# Mutations in a minibinder against a Gordonia DUF559 protein

The target is a DUF559 domain-containing protein from Gordonia.

Target sequence: MRLTRMDLPTDPHGLILRSETAGTLISDEQLRRMVSTKTLARLWPGAMADFTVVSELHAIERHRLTVIAAARAGRPGRIFSHVSSAAMHRLPMLWPDLSKVHVTSPRVGKRATNIIRHQAIVDLPDIEVVDGVTVTSIERTACDVARMGTNRQALAVLDAALRRDADPDRMRQILDSCRGFKGVEMLRRALAHANASSESVGESLSRAVMLEFPDLPVPRQLVKIVDDHGRFIARVDFLLANRVIGEFDGMVKYSGGLGTEPARQTVVKEKAREDKLRAQGYIVVRWTWPDLADKARFYAQIKKALRFGGIE

Starting binder sequence: MEEKKKIYKKMKKQLDAISTGEVNLEDYVPTDELSLEELKEIFEDFKKMLKGFFGEEKLKKLLS

Backbone model:
Amino acid sequence: MRLTRMDLPTDPHGLILRSETAGTLISDEQLRRMVSTKTLARLWPGAMADFTVVSELHAIERHRLTVIAAARAGRPGRIFSHVSSAAMHRLPMLWPDLSKVHVTSPRVGKRATNIIRHQAIVDLPDIEVVDGVTVTSIERTACDVARMGTNRQALAVLDAALRRDADPDRMRQILDSCRGFKGVEMLRRALAHANASSESVGESLSRAVMLEFPDLPVPRQLVKIVDDHGRFIARVDFLLANRVIGEFDGMVKYSGGLGTEPARQTVVKEKAREDKLRAQGYIVVRWTWPDLADKARFYAQIKKALRFGGIE
Amino acid sequence: MEEKKKIYKKMKKQLDAISTGEVNLEDYVPTDELSLEELKEIFEDFKKMLKGFFGEEKLKKLLS
Repeated sequence: MRLTRMDLPTDPHGLILRSETAGTLISDEQLRRMVSTKTLARLWPGAMADFTVVSELHAIERHRLTVIAAARAGRPGRIFSHVSSAAMHRLPMLWPDLSKVHVTSPRVGKRATNIIRHQAIVDLPDIEVVDGVTVTSIERTACDVARMGTNRQALAVLDAALRRDADPDRMRQILDSCRGFKGVEMLRRALAHANASSESVGESLSRAVMLEFPDLPVPRQLVKIVDDHGRFIARVDFLLANRVIGEFDGMVKYSGGLGTEPARQTVVKEKAREDKLRAQGYIVVRWTWPDLADKARFYAQIKKALRFGGIE
Repeated sequence: MEEKKKIYKKMKKQLDAISTGEVNLEDYVPTDELSLEELKEIFEDFKKMLKGFFGEEKLKKLLS
């Protein structure tokens, strides 16, 4: 007998739990067949979802669904942490390793191939429930992710947490409690540079790369530019030496020139905005993800703009 | 076309390595509007970008 997606009891997240099929006419053999024929994708032992839906999810959303599956189908009492908690909070991250589900527990547990267990105490203020899943708070999550990453990854997640109104005093308390832990010195340095004014992971990466060059001015972020009469012109991503405006545009070069009406209107508005900024005497430089991938070329681009603006 | 789907699936594996959760890079690749040759060029540009971020050896592991 062929079963369709509509025949299975499905939770609000799109999960099909084996424990919830036991009162139906659907057998374990039928479920296994639906997985083998790619009608369902197995996310966790005892938890499945529509194969096409799972295969089309972006990586962080797919991980979030996997964490929910692990929480609902797995052992109770887990505190999900690190990148898994970040996915539950929808906290942006720079290139997270999402290959396993992360939990934190004070006790040493049995090894599992799909779980990374972090042995630590999670203080009560650092525990939250998000969509029925027990996770670490945004503050603890950002610190845990930052501690395990590169300096660029740490800055990105800490900036993202501050944008979400994470309490910097609580993050400092968490830092103090991590003495001797792997990555604590990198967390300390990144937290000192963290800034809520970075509005995206790409802006955080841009700032991190600029900071790797000591001869560049420290960028000001999210700066309001006004005209000679005090009227608002724009809020810009970066301002260097009060002269050079920097703007991060992500992947614009791959989407440009395709002729959609919204894209054309966006291009016209950006040119008008840029013209107003130049009329106020600013040099405007723009970059994308590929530009940041070549830090020497990126540096040269910034230095050229600074020289054109009469700096150094 | 089946060849475009194969290239996109390989590119998606690479895109998973650079996910941010804010703006997914694959959202900027309008595969339905692109020729096969245009998609191949974007895929090679993507590989160059990933090489710049991760280096040659790590990129080879990601592509294997």

All structures and binding effects described here are predicted by computation, and none has been measured in a laboratory.

Step 1. The starting binder receives L34H and G52K. Leu34, in a loop, has no steady target contact, and Gly52, in helix 2, grazes target Ala293. Predicted binding is much weaker. The variant cannot be placed reliably on the target, so its contacts offer no explanation, and the starting design remains the current lead.

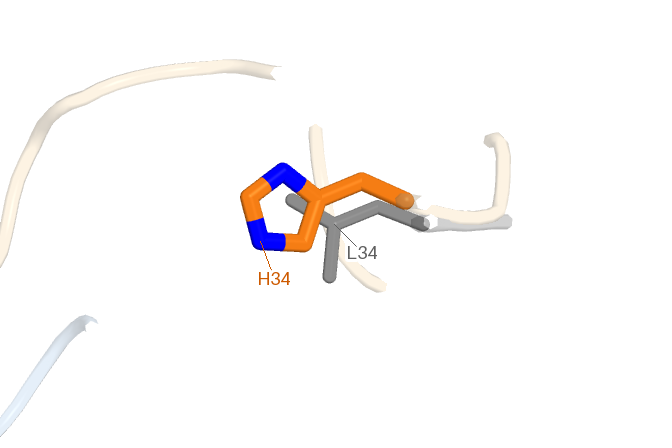
L34H overlaid on the earlier pose, with the old side chain gray and the new one orange; target residues, blue in close-ups, are too distant to be drawn here. These views use one predicted model apiece and draw its polar contacts as dashes; the description keeps to bonds found in a majority of the models.

Step 2. L34H is now paired with V23E, also in a loop; neither original residue contacts the target steadily. The pair is predicted to improve binding and is carried forward. Neither Glu23 nor His34 gains a steady partner, leaving the improvement unexplained. Because His34 is tolerated here, Lys52 is the likelier cause of the loss in step 1.

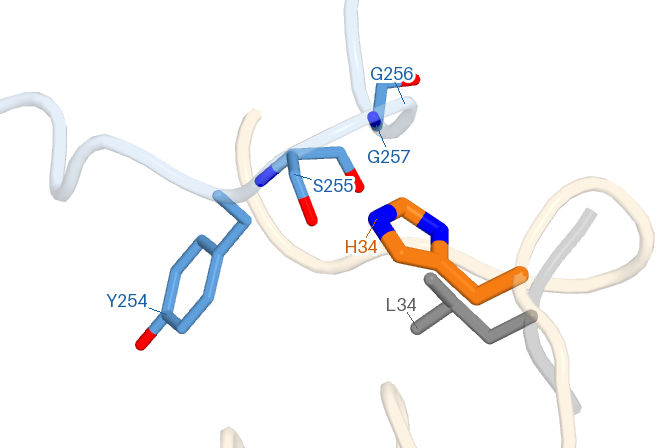
L34H with target Tyr254, Ser255, Gly256 and Gly257.

Step 3. D16E and A17S alter helix 1, where Asp16 rests against target Ala59 and forms a salt bridge with target Arg62, and Ala17 brushes target Trp95. The predicted effect is negative, and both are dropped. Ser17 keeps the light contact, but Glu16 only skims target Leu57, Ala59 and Arg62. Its extra methylene may misplace the charge for the salt bridge, although the two mutations are not separated.

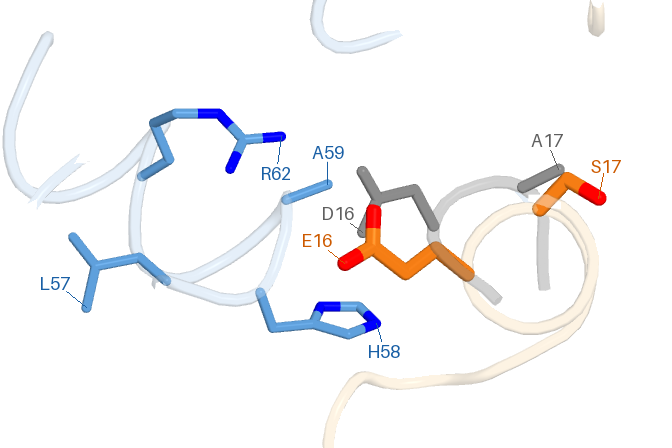
D16E and A17S with target Leu57, His58, Ala59 and Arg62.

Step 4. S19L replaces a helix 1 serine that lightly touches target His58 to Ile60, Met93, Trp95 and Pro96, while M49W replaces a helix 2 methionine lying against target Trp289 and Pro290. There is a large predicted loss, and the current lead stands. No reliable binding arrangement emerges. Either larger side chain could crowd the interface.

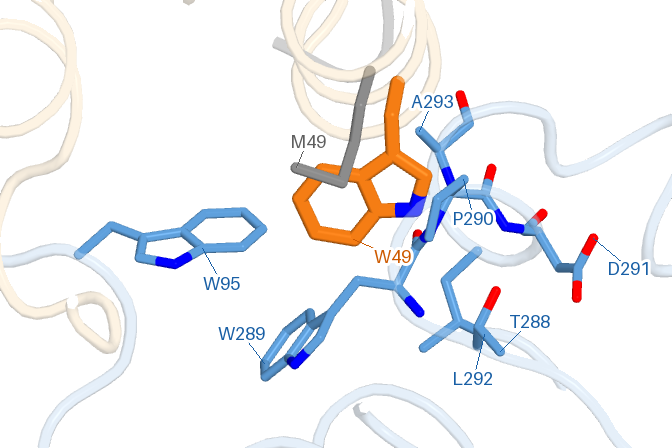
M49W overlaid on the earlier pose, near target Trp95, Trp289, Pro290 and Ala293.

Step 5. K12H is combined with E33K. Lys12, in helix 1, hydrogen-bonds to the backbone of target Leu57 and sits near the like charge of target Arg62; loop residue Glu33 grazes target Gly257. The mutations are predicted to impair binding and are not kept. His12 has no steady contact, and Lys33 only brushes target Gly256. Losing the Leu57 bond may contribute, even though binder Tyr28 gains a backbone hydrogen bond with target Ser255.

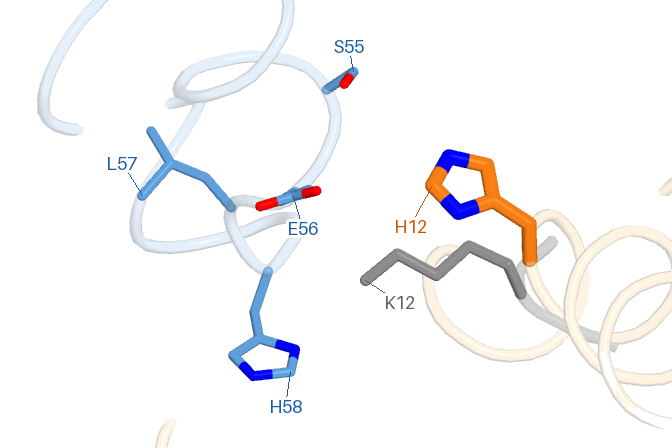
K12H with target Ser55, Glu56, Leu57 and His58.

Step 6. E38I and F53N both fall in helix 2. Glu38 has no steady partner, whereas Phe53 nestles among target Trp95, Leu205, Trp289, Leu292 and Ala293. Predicted binding is far weaker, and the pair is discarded. The complex cannot be modelled with confidence. F53N is the more plausible cause, since a small polar amide is a poor substitute for an aromatic ring in such hydrophobic surroundings.

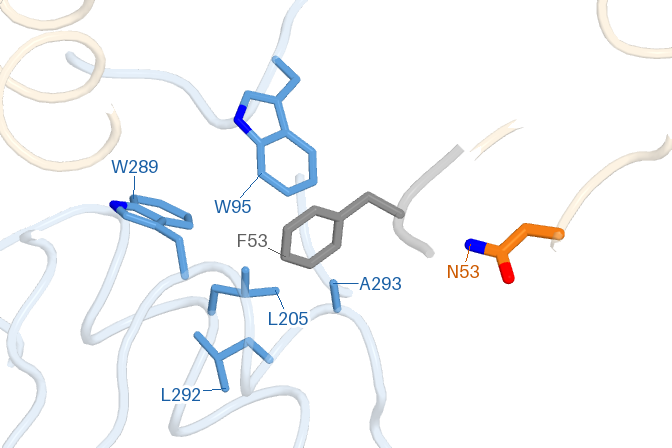
F53N overlaid on the earlier pose, among target Trp95, Leu205, Trp289, Leu292 and Ala293.

Step 7. E22Q changes a loop glutamate that lies against target Pro92, Ser200 and Val201, hydrogen-bonds to the Val201 backbone and forms a salt bridge with target Arg163. The result is a predicted loss, so Glu22 stays. Gln22 merely grazes target Met93, and the binder shifts: its Thr20 loses contacts with target Met93 and Val201, while its Tyr28 meets target Pro290. As glutamine is similar in size but neutral, the negative charge probably helps hold this loop in place.

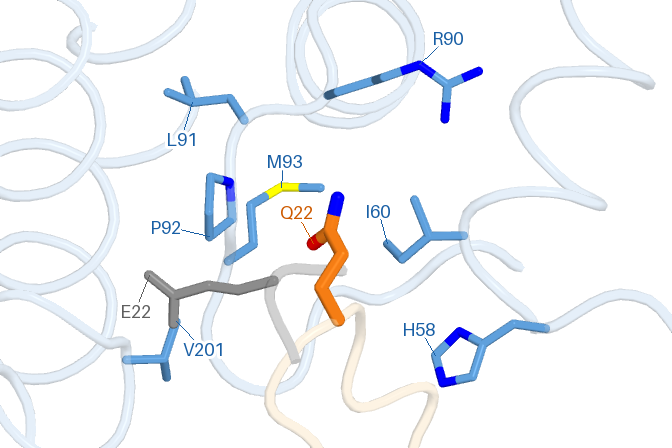
E22Q with nearby target residues, including Pro92, Met93 and Val201.

Step 8. I18G and G21I are made together. Ile18, in helix 1, leans on target Trp95 and hydrogen-bonds to it through its own backbone; loop residue Gly21 lightly touches target Ile60. The predicted effect is strongly negative, and neither is retained. No dependable pose is found. Lost packing on the tryptophan, a helix weakened by glycine, or a branched residue where the loop needs flexibility could each be responsible.

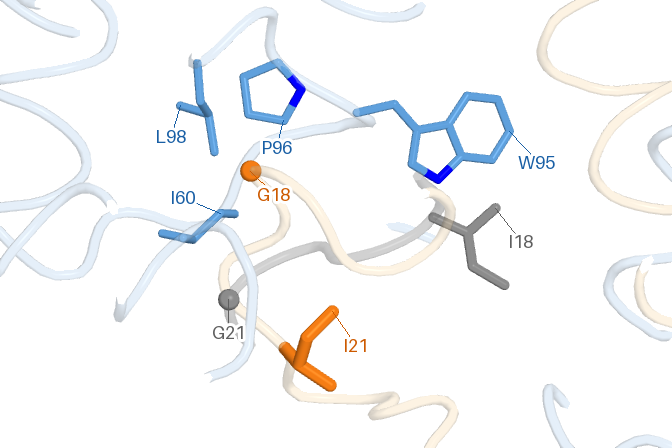
I18G and G21I overlaid on the earlier pose, with target Ile60, Trp95, Pro96 and Leu98.

Step 9. G21Q and M49Q put glutamine in place of the glycine beside target Ile60 and the methionine against target Trp289 and Pro290. This is predicted to impair binding severely, leaving the current lead unchanged. Again the binder has no reliable placement. Together with steps 4 and 8, this suggests preferences for Gly21 and Met49, but neither position is mutated alone.

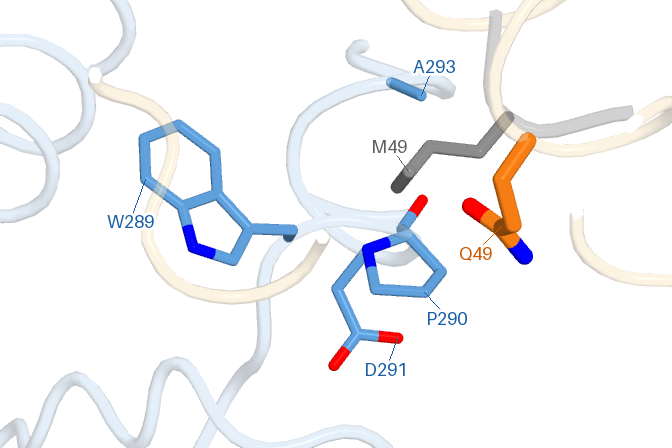
M49Q overlaid on the earlier pose, with target Trp289, Pro290, Asp291 and Ala293.

Step 10. T20G removes the side chain of a loop threonine that contacts target Val201 and shares a backbone hydrogen bond with target Met93. Predicted binding is stronger, and the variant becomes the current lead. Gly20 only brushes target Ile60, Met93 and Val201, but the binder moves: its Leu15 now meets target Met251, and its Ile18 and Ser19 meet target Trp289. Binder Asp16 loses target Ala59 and Arg62, and binder Lys12 leaves that arginine's like charge. A smaller, more flexible residue may let helix 1 trade a salt bridge for better hydrophobic packing.

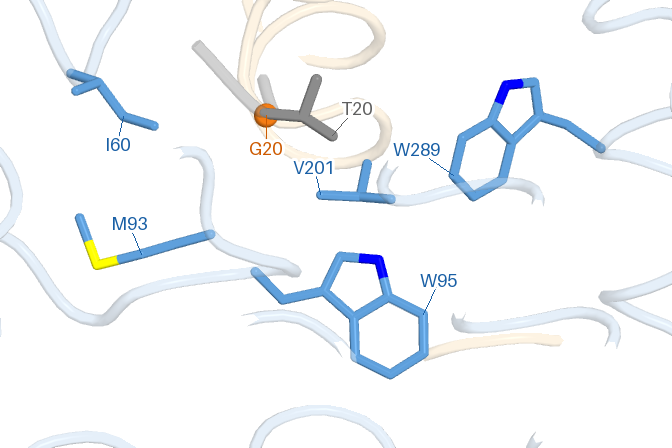
T20G with target Ile60, Met93, Trp95, Val201 and Trp289.

Step 11. G52K is made alone, at the helix 2 glycine that grazes target Ala293. A large predicted loss follows, and Gly52 is kept. Lys52 touches Ala293 just as lightly, while binder Glu23 loses the packing against target Trp289 that it has in the current lead. The local contacts do not explain so large an effect.

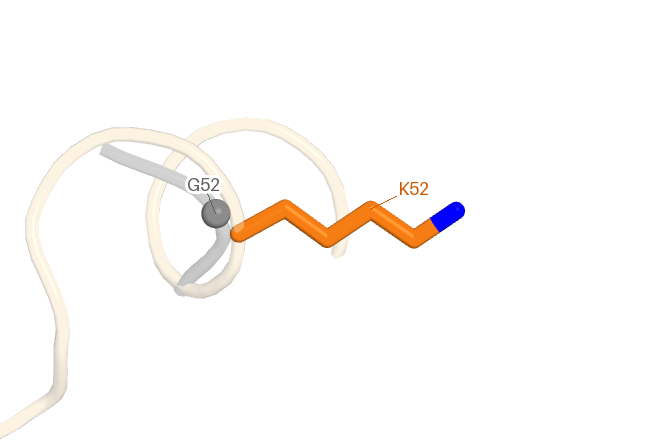
G52K with the old binder overlaid on the new pose and no target residue close enough to draw.

Step 12. G52K is joined by P30Q. Gly52 lightly touches target Ala293, as loop residue Pro30 does target Tyr254. Predicted binding is much weaker, and both are set aside. Lys52 now presses on Ala293 and forms a salt bridge with target Asp294, while Gln30 skims target Gly256. Binder Phe46 gains contact with Tyr254, but binder Tyr28 and Val29 lose their hold on target Lys253 and Tyr254. Proline may help shape this loop, although G52K alone already gives a large loss.

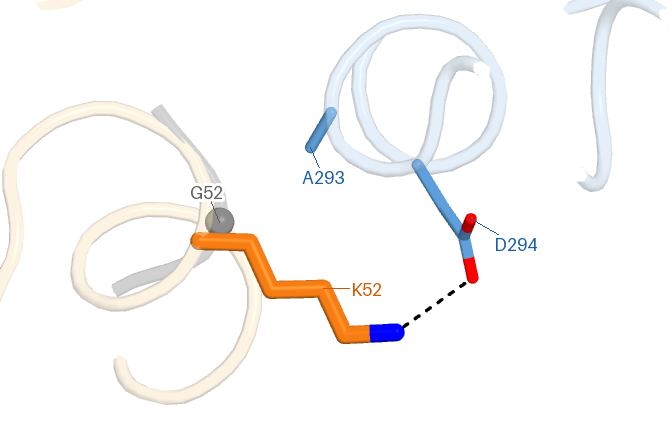
G52K with target Ala293 and Asp294.

Step 13. M1D changes the binder's first residue, which has no steady contact, and A17E changes the helix 1 alanine that brushes target Trp95. The predicted effect is negative, so the current lead is retained. Asp1 remains without a partner, and Glu17 still just brushes Trp95. Elsewhere, binder Tyr28 loses contacts with target Lys253 and Tyr254, and binder His34 stops packing against Tyr254 as binder Phe46 starts to. How the added acids cause these changes is unclear.

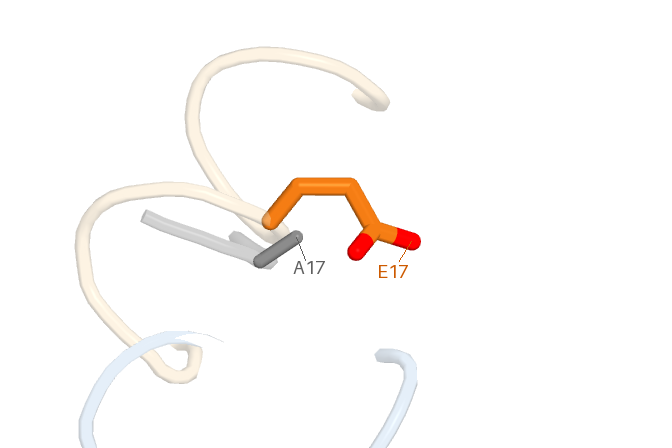
A17E, with no target residue near enough to be shown.

Step 14. G20S accompanies F54Q. Gly20 grazes target Ile60, Met93 and Val201, and Phe54, in helix 2, lies against target Trp95. The pair is predicted to impair binding greatly and is dropped. Ser20 contacts target Pro92 and hydrogen-bonds to the Met93 backbone, while Gln54 has no steady contact. Binder Glu56 gains a salt bridge with target Arg152, and binder Glu57 reaches Trp95. Lost aromatic packing is a plausible cause, but restoring a side chain at position 20 may also cost something.

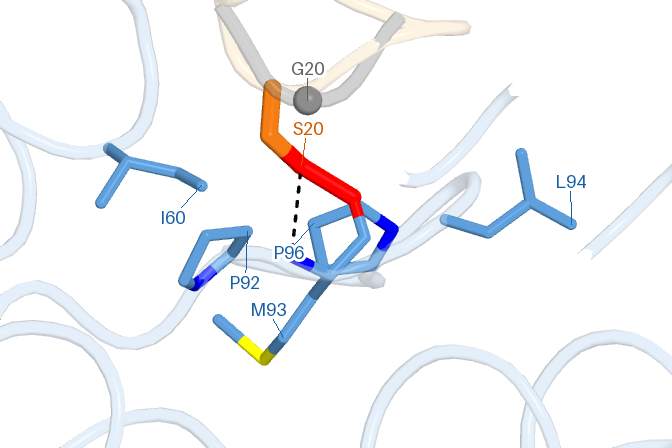
G20S with target Ile60, Pro92, Met93, Leu94 and Pro96.

Step 15. H34F is combined with L50Y. In the current lead, loop residue His34 rests on target Tyr254 and Ser255 and hydrogen-bonds to the Tyr254 backbone; Leu50, in helix 2, has no steady target contact. There is a large predicted gain, and both are carried forward. Phe34 gives up the hydrogen bond but covers target Tyr254, Ser255 and Gly256, and binder Glu38 gains a hydrogen bond to the backbone of target Gly257. The phenyl ring may fit this target loop better. Tyr50 makes no steady target contact but could act within the binder, so the credit cannot be assigned.

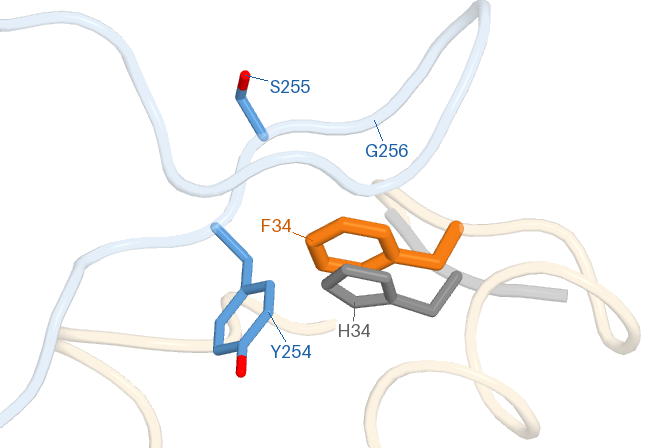
H34F with target Tyr254, Ser255 and Gly256.

Step 16. E33D and G52K replace a loop glutamate that skims target Tyr254 to Gly257 and the glycine beside target Ala293. Predicted binding is essentially unchanged, and the current lead stays. Asp33 shares a backbone hydrogen bond with target Leu258 and contacts target Gly259; Lys52 rests on Ala293, and binder Tyr28 reaches target Gly250. However, binder Met49 loses target Trp289 and binder Phe53 loses target Leu205, so gains and losses may cancel. Either Asp33 or the mutations of step 15 could explain why Lys52 is tolerated here.

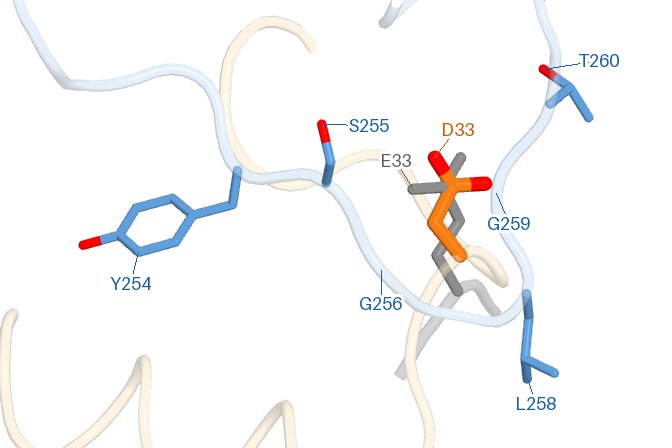
E33D with nearby target residues, including Tyr254, Leu258 and Gly259.

Step 17. S19V changes the helix 1 serine that sits against target Trp289. The predicted effect is strongly negative, and Ser19 is kept. Val19 still contacts Trp289, but binder Gly21 loses its hydrogen bond to target His58, and binder Glu22 loses its packing on target Ser200 and its bond to the target Val201 backbone. The bulkier, branched side chain probably displaces the adjoining loop, which would also fit the loss with Leu19 in step 4.

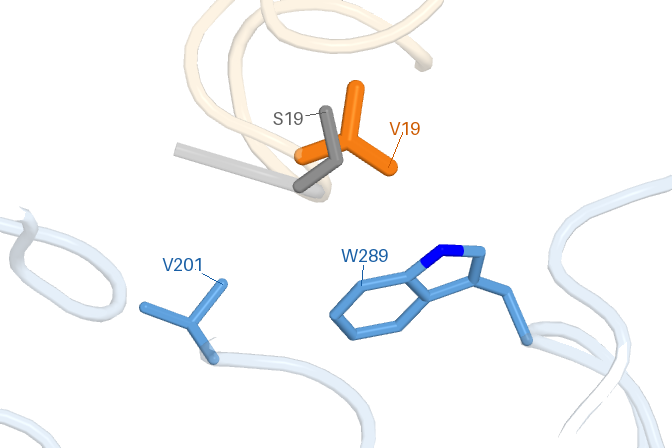
S19V with target Val201 and Trp289.

The best design overall is that of step 15, which differs from the start by T20G, V23E, L34F and L50Y. Its predicted binding is much stronger than that of the starting binder, and its interface is modelled with confidence.

Final binder sequence: MEEKKKIYKKMKKQLDAISGGEENLEDYVPTDEFSLEELKEIFEDFKKMYKGFFGEEKLKKLLS

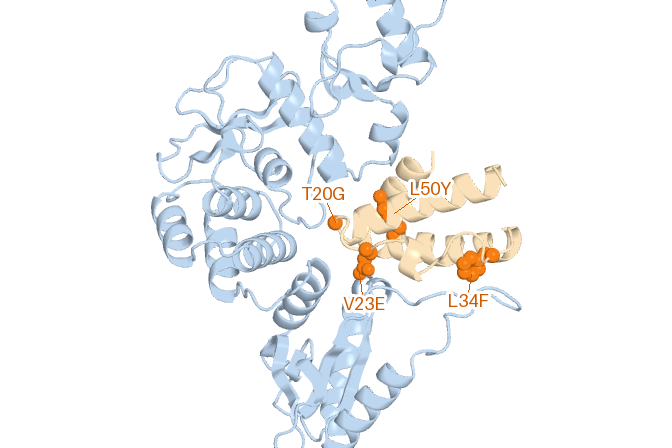
The whole final complex, with the target pale blue, the binder pale orange and the side chains that differ from the start shown as orange spheres.

The predictions favor a binder that covers the hydrophobic surface around target Trp95, Trp289 and Met251. Aromatic Phe53 and Phe54 and flexible, nonpolar Met49 do this from helix 2, supported by Phe46 and by Leu15 and Ile18 from helix 1. Variants with polar residues at binder positions 49, 53 or 54, tryptophan at 49 or glycine at 18 all show large predicted losses, though each carries a second mutation.

Where helix 1 ends, the predictions favor small binder residues, Ser19, Gly20 and Gly21, followed by negatively charged Glu22 against target Ser200 and Val201. Binder Glu23 adds packing and a hydrogen bond to target Trp289. The target loop around Tyr254 is held by binder Tyr28, Val29, Ile42 and an aromatic Phe34, with hydrogen bonds from binder Glu38, Glu41 and Asp45; the evidence for Phe34 is shared with Tyr50. The changes most clearly disfavored are added bulk at binder position 19 and removal of the charge at 22, while lysine at 52 appears only in variants whose predicted binding is unchanged or much weaker.